Scientist: This site on CheW from Brockia lithotrophica mixes charged side chains, hydrophobic patches and exposed backbone. How can a nanobody cover the oily parts while compensating the polar groups for the water they lose?

The target is: MELLRTEGKEGRERESKFVFFRLGSEMYGVDVRYVRSIERLGAVTRVPHSPPYVRGVMNLRGSVIPLVDLRLRLGLPAGETSERTRVLIVNLGDKEIGYIVDEANDVRDLTEASVEPTPEVAKTERARYLAGVARIGEELVLLLDLTRILNEEETQELEEMR

The starting nanobody is: EVQLVESGGGLVQAGGSLRLFCAASGFTFSGYSAAWLRQAPGKRREWVALISSIDVILYADSVKDRFTISRDNAKNTVSLQMNSLKPEDTAIYFCARGLDNGRWLWGQGTQVTVSS

Backbone model:
Amino acid sequence: MELLRTEGKEGRERESKFVFFRLGSEMYGVDVRYVRSIERLGAVTRVPHSPPYVRGVMNLRGSVIPLVDLRLRLGLPAGETSERTRVLIVNLGDKEIGYIVDEANDVRDLTEASVEPTPEVAKTERARYLAGVARIGEELVLLLDLTRILNEEETQELEEMR
Amino acid sequence: EVQLVESGGGLVQAGGSLRLFCAASGFTFSGYSAAWLRQAPGKRREWVALISSIDVILYADSVKDRFTISRDNAKNTVSLQMNSLKPEDTAIYFCARGLDNGRWLWGQGTQVTVSS
């Protein structure tokens, strides 16, 4: 899939594309460049002794993909799977990880002007995963930095589950 | 039964302050988004302040630096401190809490009236 880019005549209208998804009542976004695909949640094989935020592994067209329950990774209450449940297949370097989300929406462009830095008053450890926030109409979108969700040691542990 | 009950509304002079409270029963605020919204007569309901499930706090531009949202997970409450009130802040204020299905539960609202 080729990534679409919007050309700005003045360079200040650069837009970044985000994959939007939902956890609970909140909308999140991640940079589309990290997302290989959005899949339905398939059959999950549990991995004994894995961290609590690891659901297990899934076979995706012959590839074994470790699955991270993104709610649990962010310290949110566990949710129930449904027919809307999706897996964001993410590339971080040479590693593939599946992030389970409640619902995945379309890709949208965000201008840099619509993105605000993470507010200073966000004082919890959970907020460290944020790259910023955006307001789209009356909706709030929390932009996650996928490189901050798992550290190198955690990512290597997932790779060993493949 | 799951309920949100707002309190603390009333009549106040411009420049004054009020503190709204929202108590939840039958469920928790911890780990869920909570918001205050308001609706003035003849206008659409608008968000005022939000504290996300990961404790990011945002305000509408019109209330930034005057209003403060906070969550007390031990008391299972959310509050809105409103300072430097203006007549245009007159509205019914609603507490809301996010649900796992992407919808929101709303309270009944509390009236705030700011006289000049």

Colleague: We can follow the substitutions, comparing each round with the template, the best design so far. All structures and binding outcomes here are predictions, with no measurements behind them. Numbering is sequential along each chain, not by an antibody scheme.

Scientist: Binder Asp100, in CDR3, forms a salt bridge with target Arg71 and a backbone hydrogen bond to Arg22. What does D100Y do?

Colleague: It is predicted to bind far worse, and no reliable pose emerges. Trading a complementary charge for a bulky ring is the likely cause, and the starting design stays.

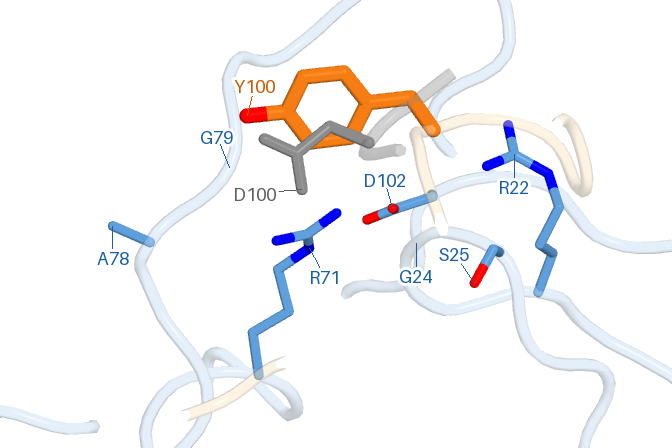
D100Y is overlaid on the earlier pose near target Arg22 and Arg71, with the old side chain gray, the new one orange and target residues blue. Here and below, any dashes link polar atoms that lie close in one sampled model; some don't hold up in repeat predictions, and the text doesn't count them.

Scientist: What about S53G in CDR2? The serine hydrogen-bonds to target Glu26 and Tyr28, and its backbone to Glu26 and Arg126.

Colleague: That is expected to enhance affinity, and it becomes the template. Gly53 keeps the backbone bonds, while binder Ser33 switches its hydrogen bond from target Ser25 to Glu26. Glycine may let the loop settle more comfortably, outweighing the lost hydroxyl.

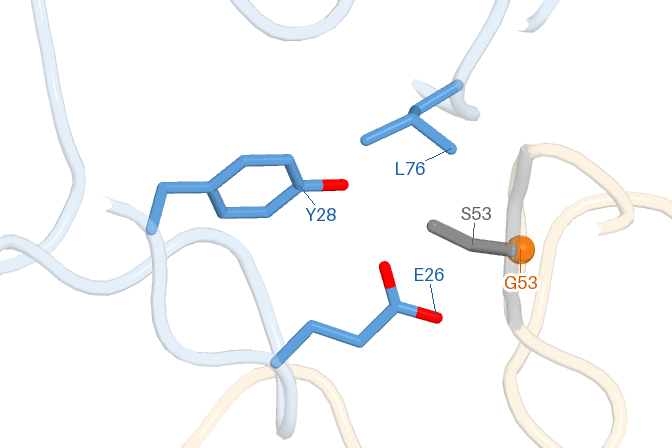
S53G is shown with target Glu26, Tyr28 and Leu76.

Scientist: Binder Asp55 only grazes target Thr124 and Arg126. How does D55Y fare?

Colleague: It is expected to hurt badly, so aspartate stays. The variant cannot be placed with confidence, leaving no contacts to explain why.

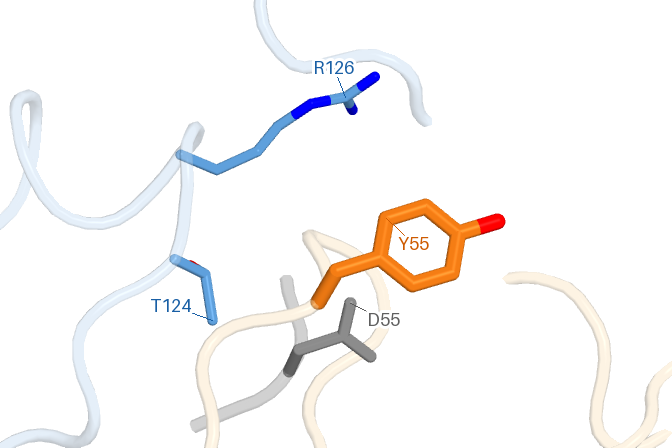
D55Y appears beside target Thr124 and Arg126.

Scientist: In CDR1, Tyr32 rests against target Pro77. And with Y32W?

Colleague: Predicted binding is worse, and the template is unchanged. Tryptophan still lies against the proline, and binder Ser33 regains its bond to target Ser25, so the contacts don't account for the decline.

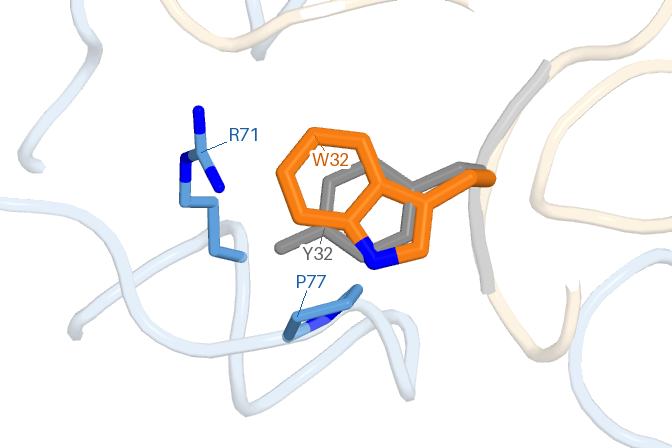
Y32W is drawn with target Arg71 and Pro77.

Scientist: Back at binder Asp55, with its light touch on target Thr124 and Arg126, what does D55F give?

Colleague: A large expected reduction in affinity, so it is dropped. The ring packs against both residues and binder Ile54 reaches target Leu74, but binder Gly53 loses its bond to target Arg126. Extra packing apparently doesn't repay replacing an acid with a ring beside that arginine.

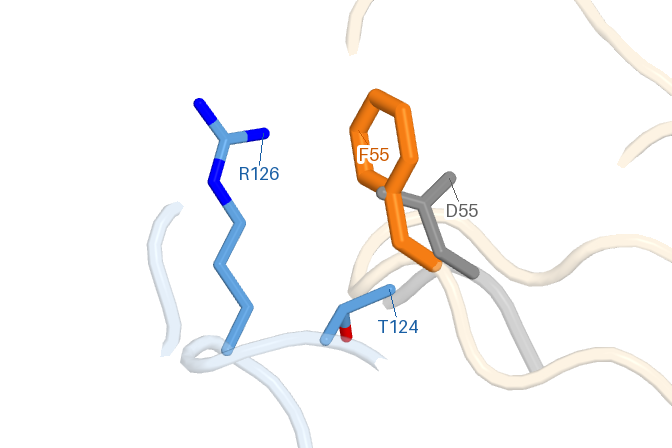
D55F is shown near target Thr124 and Arg126.

Scientist: And D55E, starting from those same glancing contacts?

Colleague: Predicted binding is about the same, and Asp55 remains. Glutamate brushes target Ala122, Thr124 and Arg126, while binder Ile54 loses its packing against that arginine. Retaining the negative charge may be why it is tolerated where the rings are not.

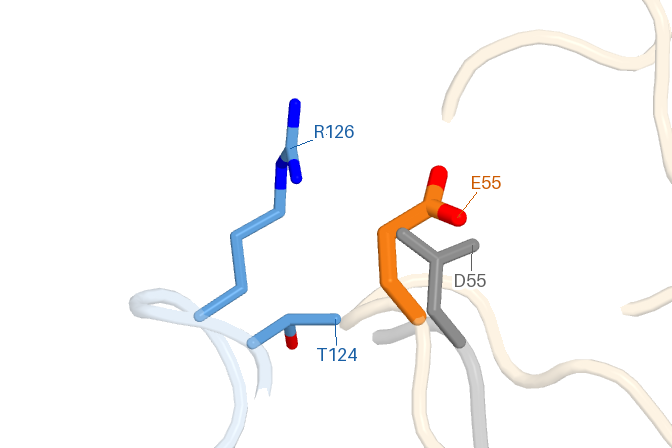
D55E is drawn beside target Thr124 and Arg126.

Scientist: Next is S33Y+W104Y. Binder Ser33 touches and hydrogen-bonds to target Glu26, and binder Trp104 lies against target Ser25.

Colleague: The pair is predicted to bind better, and both carry forward. Tyr33 packs against Glu26 without the hydrogen bond, while Tyr104 keeps the Ser25 contact and adds a bond to its backbone. Tyrosine's combination of ring and hydroxyl plausibly suits this polar patch, but neither substitution can be credited alone.

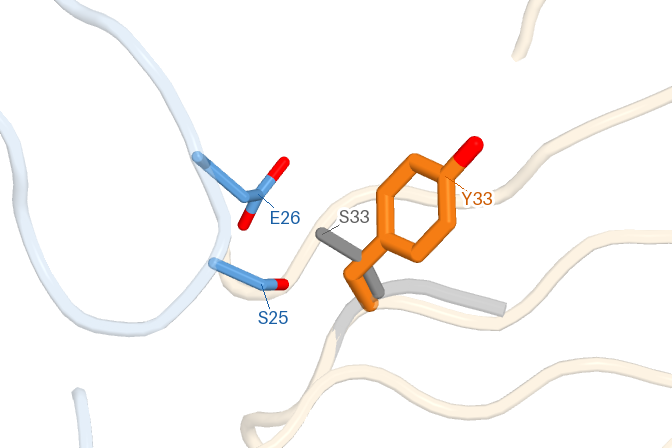
S33Y is shown with target Ser25 and Glu26.

Scientist: Binder Ser30 hardly reaches target Pro77. What happens with S30D?

Colleague: It is expected to help, and it joins the template. Asp30 forms a salt bridge with target Arg126. Binder Asp55 and Ile57 gain backbone-to-backbone bonds with target Ala122 and Glu120, respectively. Binder Val56 replaces Leu58 against target Pro119, and binder Gly53 loses its bond to the arginine. Pairing that charge may help CDR2 align with the target loop.

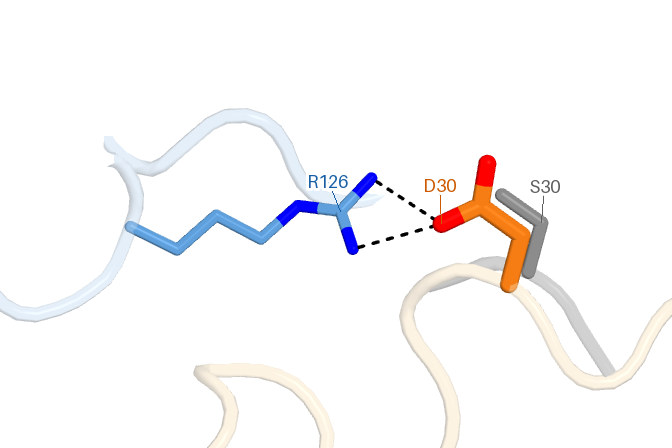
S30D appears with target Arg126.

Scientist: Binder Val56 now sits against target Pro119 and Leu142. What about V56W?

Colleague: It is predicted to bind much worse, so valine stays. Tryptophan touches target Thr118, Pro119, Leu130 and Val133, and binder Asp55 gains a salt bridge with target Arg126. However, the backbone bonds to target Glu120 and Ala122 disappear, suggesting that the large ring pries the backbones apart.

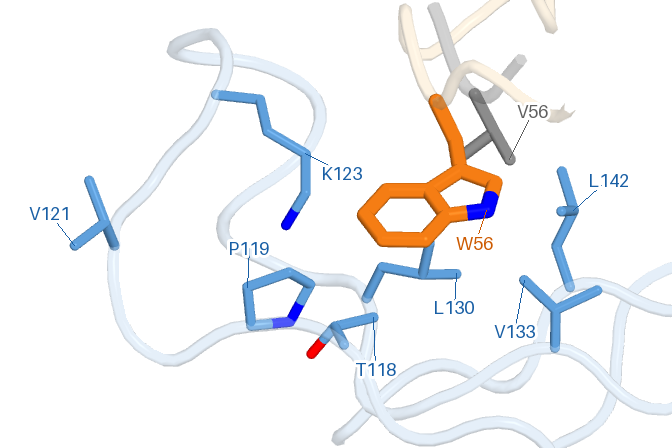
V56W is drawn among target Thr118, Pro119, Leu130, Val133 and Leu142.

Scientist: How about G31Y+L99G? Binder Gly31 skims target Leu76, Pro77 and Arg126, while binder Leu99 bonds backbone to backbone with target Ser25.

Colleague: Together they are expected to reduce affinity sharply, and neither is kept. There is no dependable pose. Tyrosine might crowd CDR1, or glycine might loosen CDR3, but this round cannot separate them.

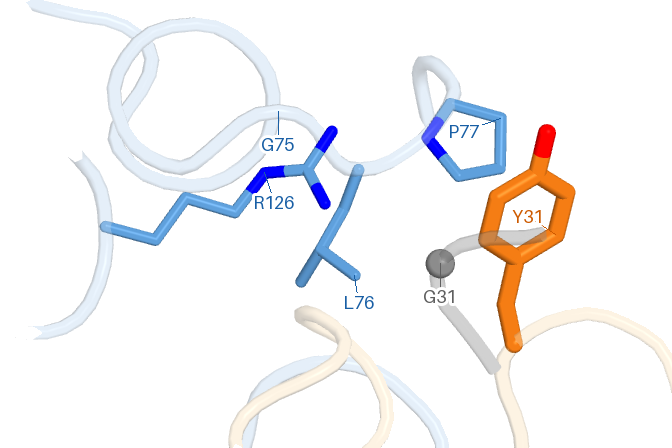
G31Y is shown near target Leu76, Pro77 and Arg126.

Scientist: Binder Ile54 nestles against target Leu76, Arg126 and Leu142. What does I54Y do?

Colleague: Binding is predicted to be far worse, so Ile54 remains. Without a trustworthy pose, I can only infer that this largely hydrophobic spot suits a compact aliphatic group better than a long ring with a polar tip.

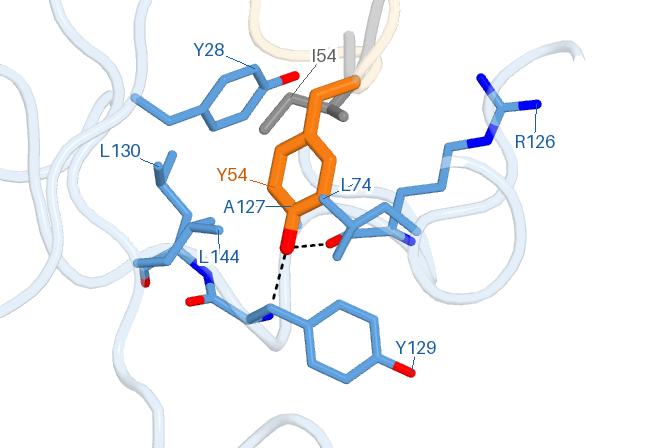
I54Y appears among target Tyr28, Leu74, Arg126 and Leu130.

Scientist: Consider I57Y+Y104Q. Binder Ile57 contacts target Glu120 and Ala122, bonding to the former's backbone. Binder Tyr104 touches target Ser25 and bonds to its backbone.

Colleague: That combination is expected to hurt and is set aside. Neither new residue holds a stable contact, and binder Asp55 trades its bond with target Ala122 for a salt bridge with Arg126. Either substitution could be responsible.

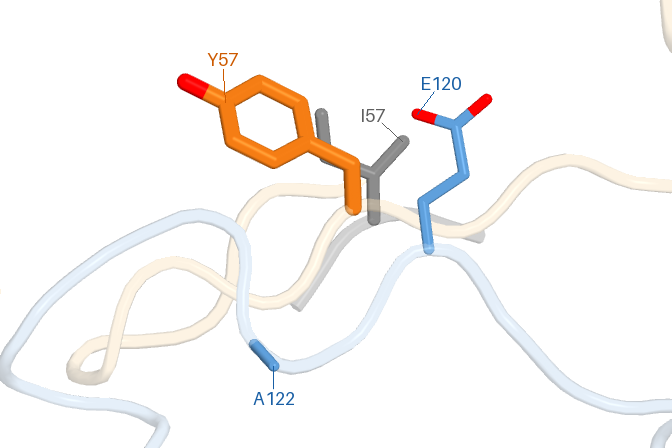
I57Y is drawn with target Glu120 and Ala122.

Scientist: Binder Gly98 makes only faint contact with target Ser25. What comes of G98R?

Colleague: Much worse predicted binding, so the template holds. Arg98 meets Ser25 and forms a salt bridge with target Glu139, but binder Leu99 loses its backbone bond to Ser25, and binder Asp100 its bridge to target Arg71. Accommodating arginine probably distorts CDR3.

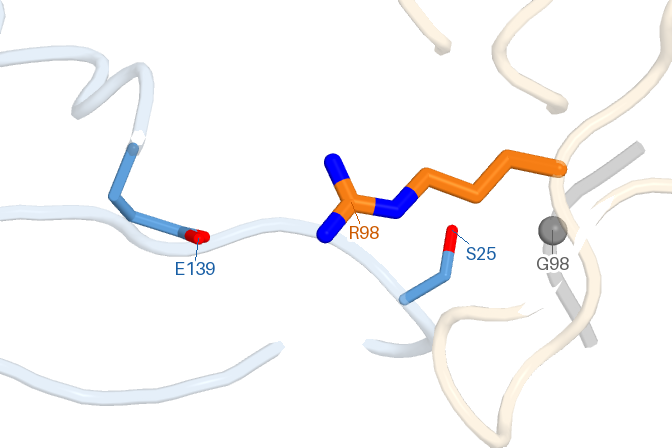
G98R is shown beside target Ser25 and Glu139.

Scientist: And L50P+D55G? Binder Leu50 leans on target Leu140, and binder Asp55 has its backbone bond with target Ala122.

Colleague: They are expected to hurt greatly and are discarded. Pro50 has no lasting target contact, though Gly55 keeps the backbone bond and binder Leu58 gains contact with target Arg135. Lost packing, strain from proline or flexibility from glycine could each contribute.

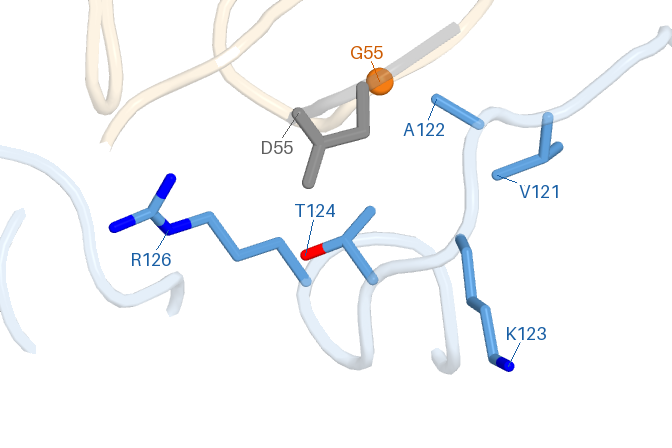
D55G appears near target Ala122, Thr124 and Arg126.

Scientist: Binder Leu58 also lies against target Leu140. How does L58G turn out?

Colleague: It is expected to reduce affinity substantially, so leucine stays. Glycine scarcely reaches Leu140, and CDR2 loses its packing against target Pro119 and its backbone bonds to Glu120 and Ala122. The leucine seems to brace that whole stretch.

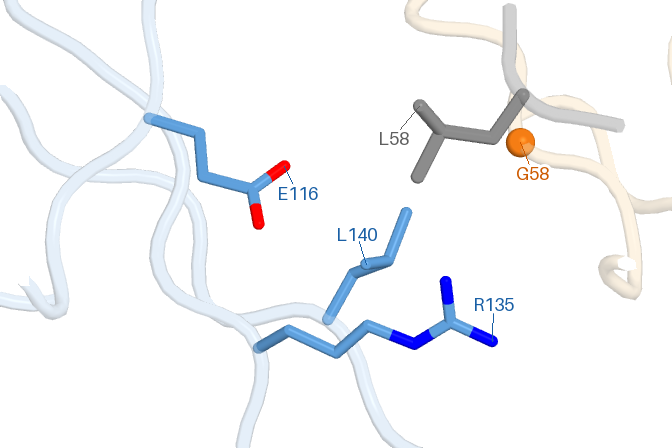
L58G is drawn with target Glu116, Arg135 and Leu140.

Scientist: What about D100S, at the binder aspartate that engages target Arg22 and Arg71?

Colleague: It is predicted to bind worse and is not adopted. Serine only brushes those arginines, with neither the salt bridge nor the backbone bond. Since both small and large neutral replacements fall short, the charge probably matters.

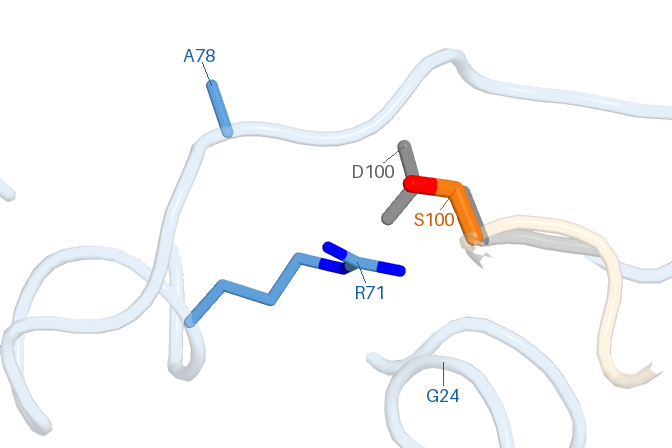
D100S is shown with target Gly24, Arg71 and Ala78.

Scientist: Take D30G+R103K. Binder Asp30 pairs with target Arg126, and binder Arg103 just grazes target Ser25.

Colleague: Expected affinity falls, so the template stands. Gly30 merely skims target Pro77, and Lys103 still grazes Ser25. Binder Asp55 takes over the Arg126 bridge, while binder Ile57 lets go of target Glu120. Losing Asp30 is the likelier cause, given S30D, though this round doesn't isolate it.

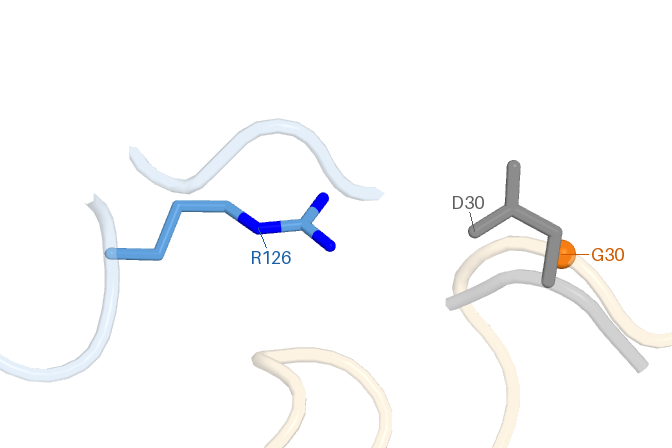
D30G appears beside target Arg126.

Scientist: Which design comes out best overall?

Colleague: The one carrying S30D+S33Y+S53G+W104Y, which has a confidently modelled interface and is predicted to bind far better than the start.

Its sequence is: EVQLVESGGGLVQAGGSLRLFCAASGFTFDGYYAAWLRQAPGKRREWVALISGIDVILYADSVKDRFTISRDNAKNTVSLQMNSLKPEDTAIYFCARGLDNGRYLWGQGTQVTVSS

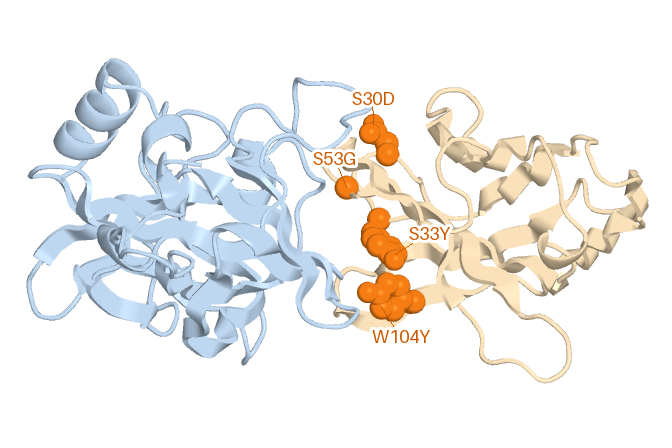
The whole final complex shows the target in pale blue and the binder in pale orange, with side chains that differ from the start as orange spheres.

Scientist: So what does this target want from a binder?

Colleague: The predictions favor aspartates at binder positions 30 and 100, facing target Arg126 and Arg71. In CDR2 they favor glycine at 53, an acid at 55, and aliphatic side chains at 54, 56 and 58 to cover target Leu76, Pro119, Leu140 and Leu142. Tyrosine is preferred over tryptophan at binder position 32, and tyrosines at 33 and 104 are favored as a pair, against target Glu26 and Ser25.

They also favor preserving the backbone pairing of CDR2 with target Glu120 and Ala122, and of CDR3 with target Gly24 and Ser25. They argue against aromatic rings at binder positions 54, 55, 56 and 100, arginine at 98, and glycine at 58. An added contact appears to be a poor trade when it displaces the backbone bonds and charge pairs of this arrangement.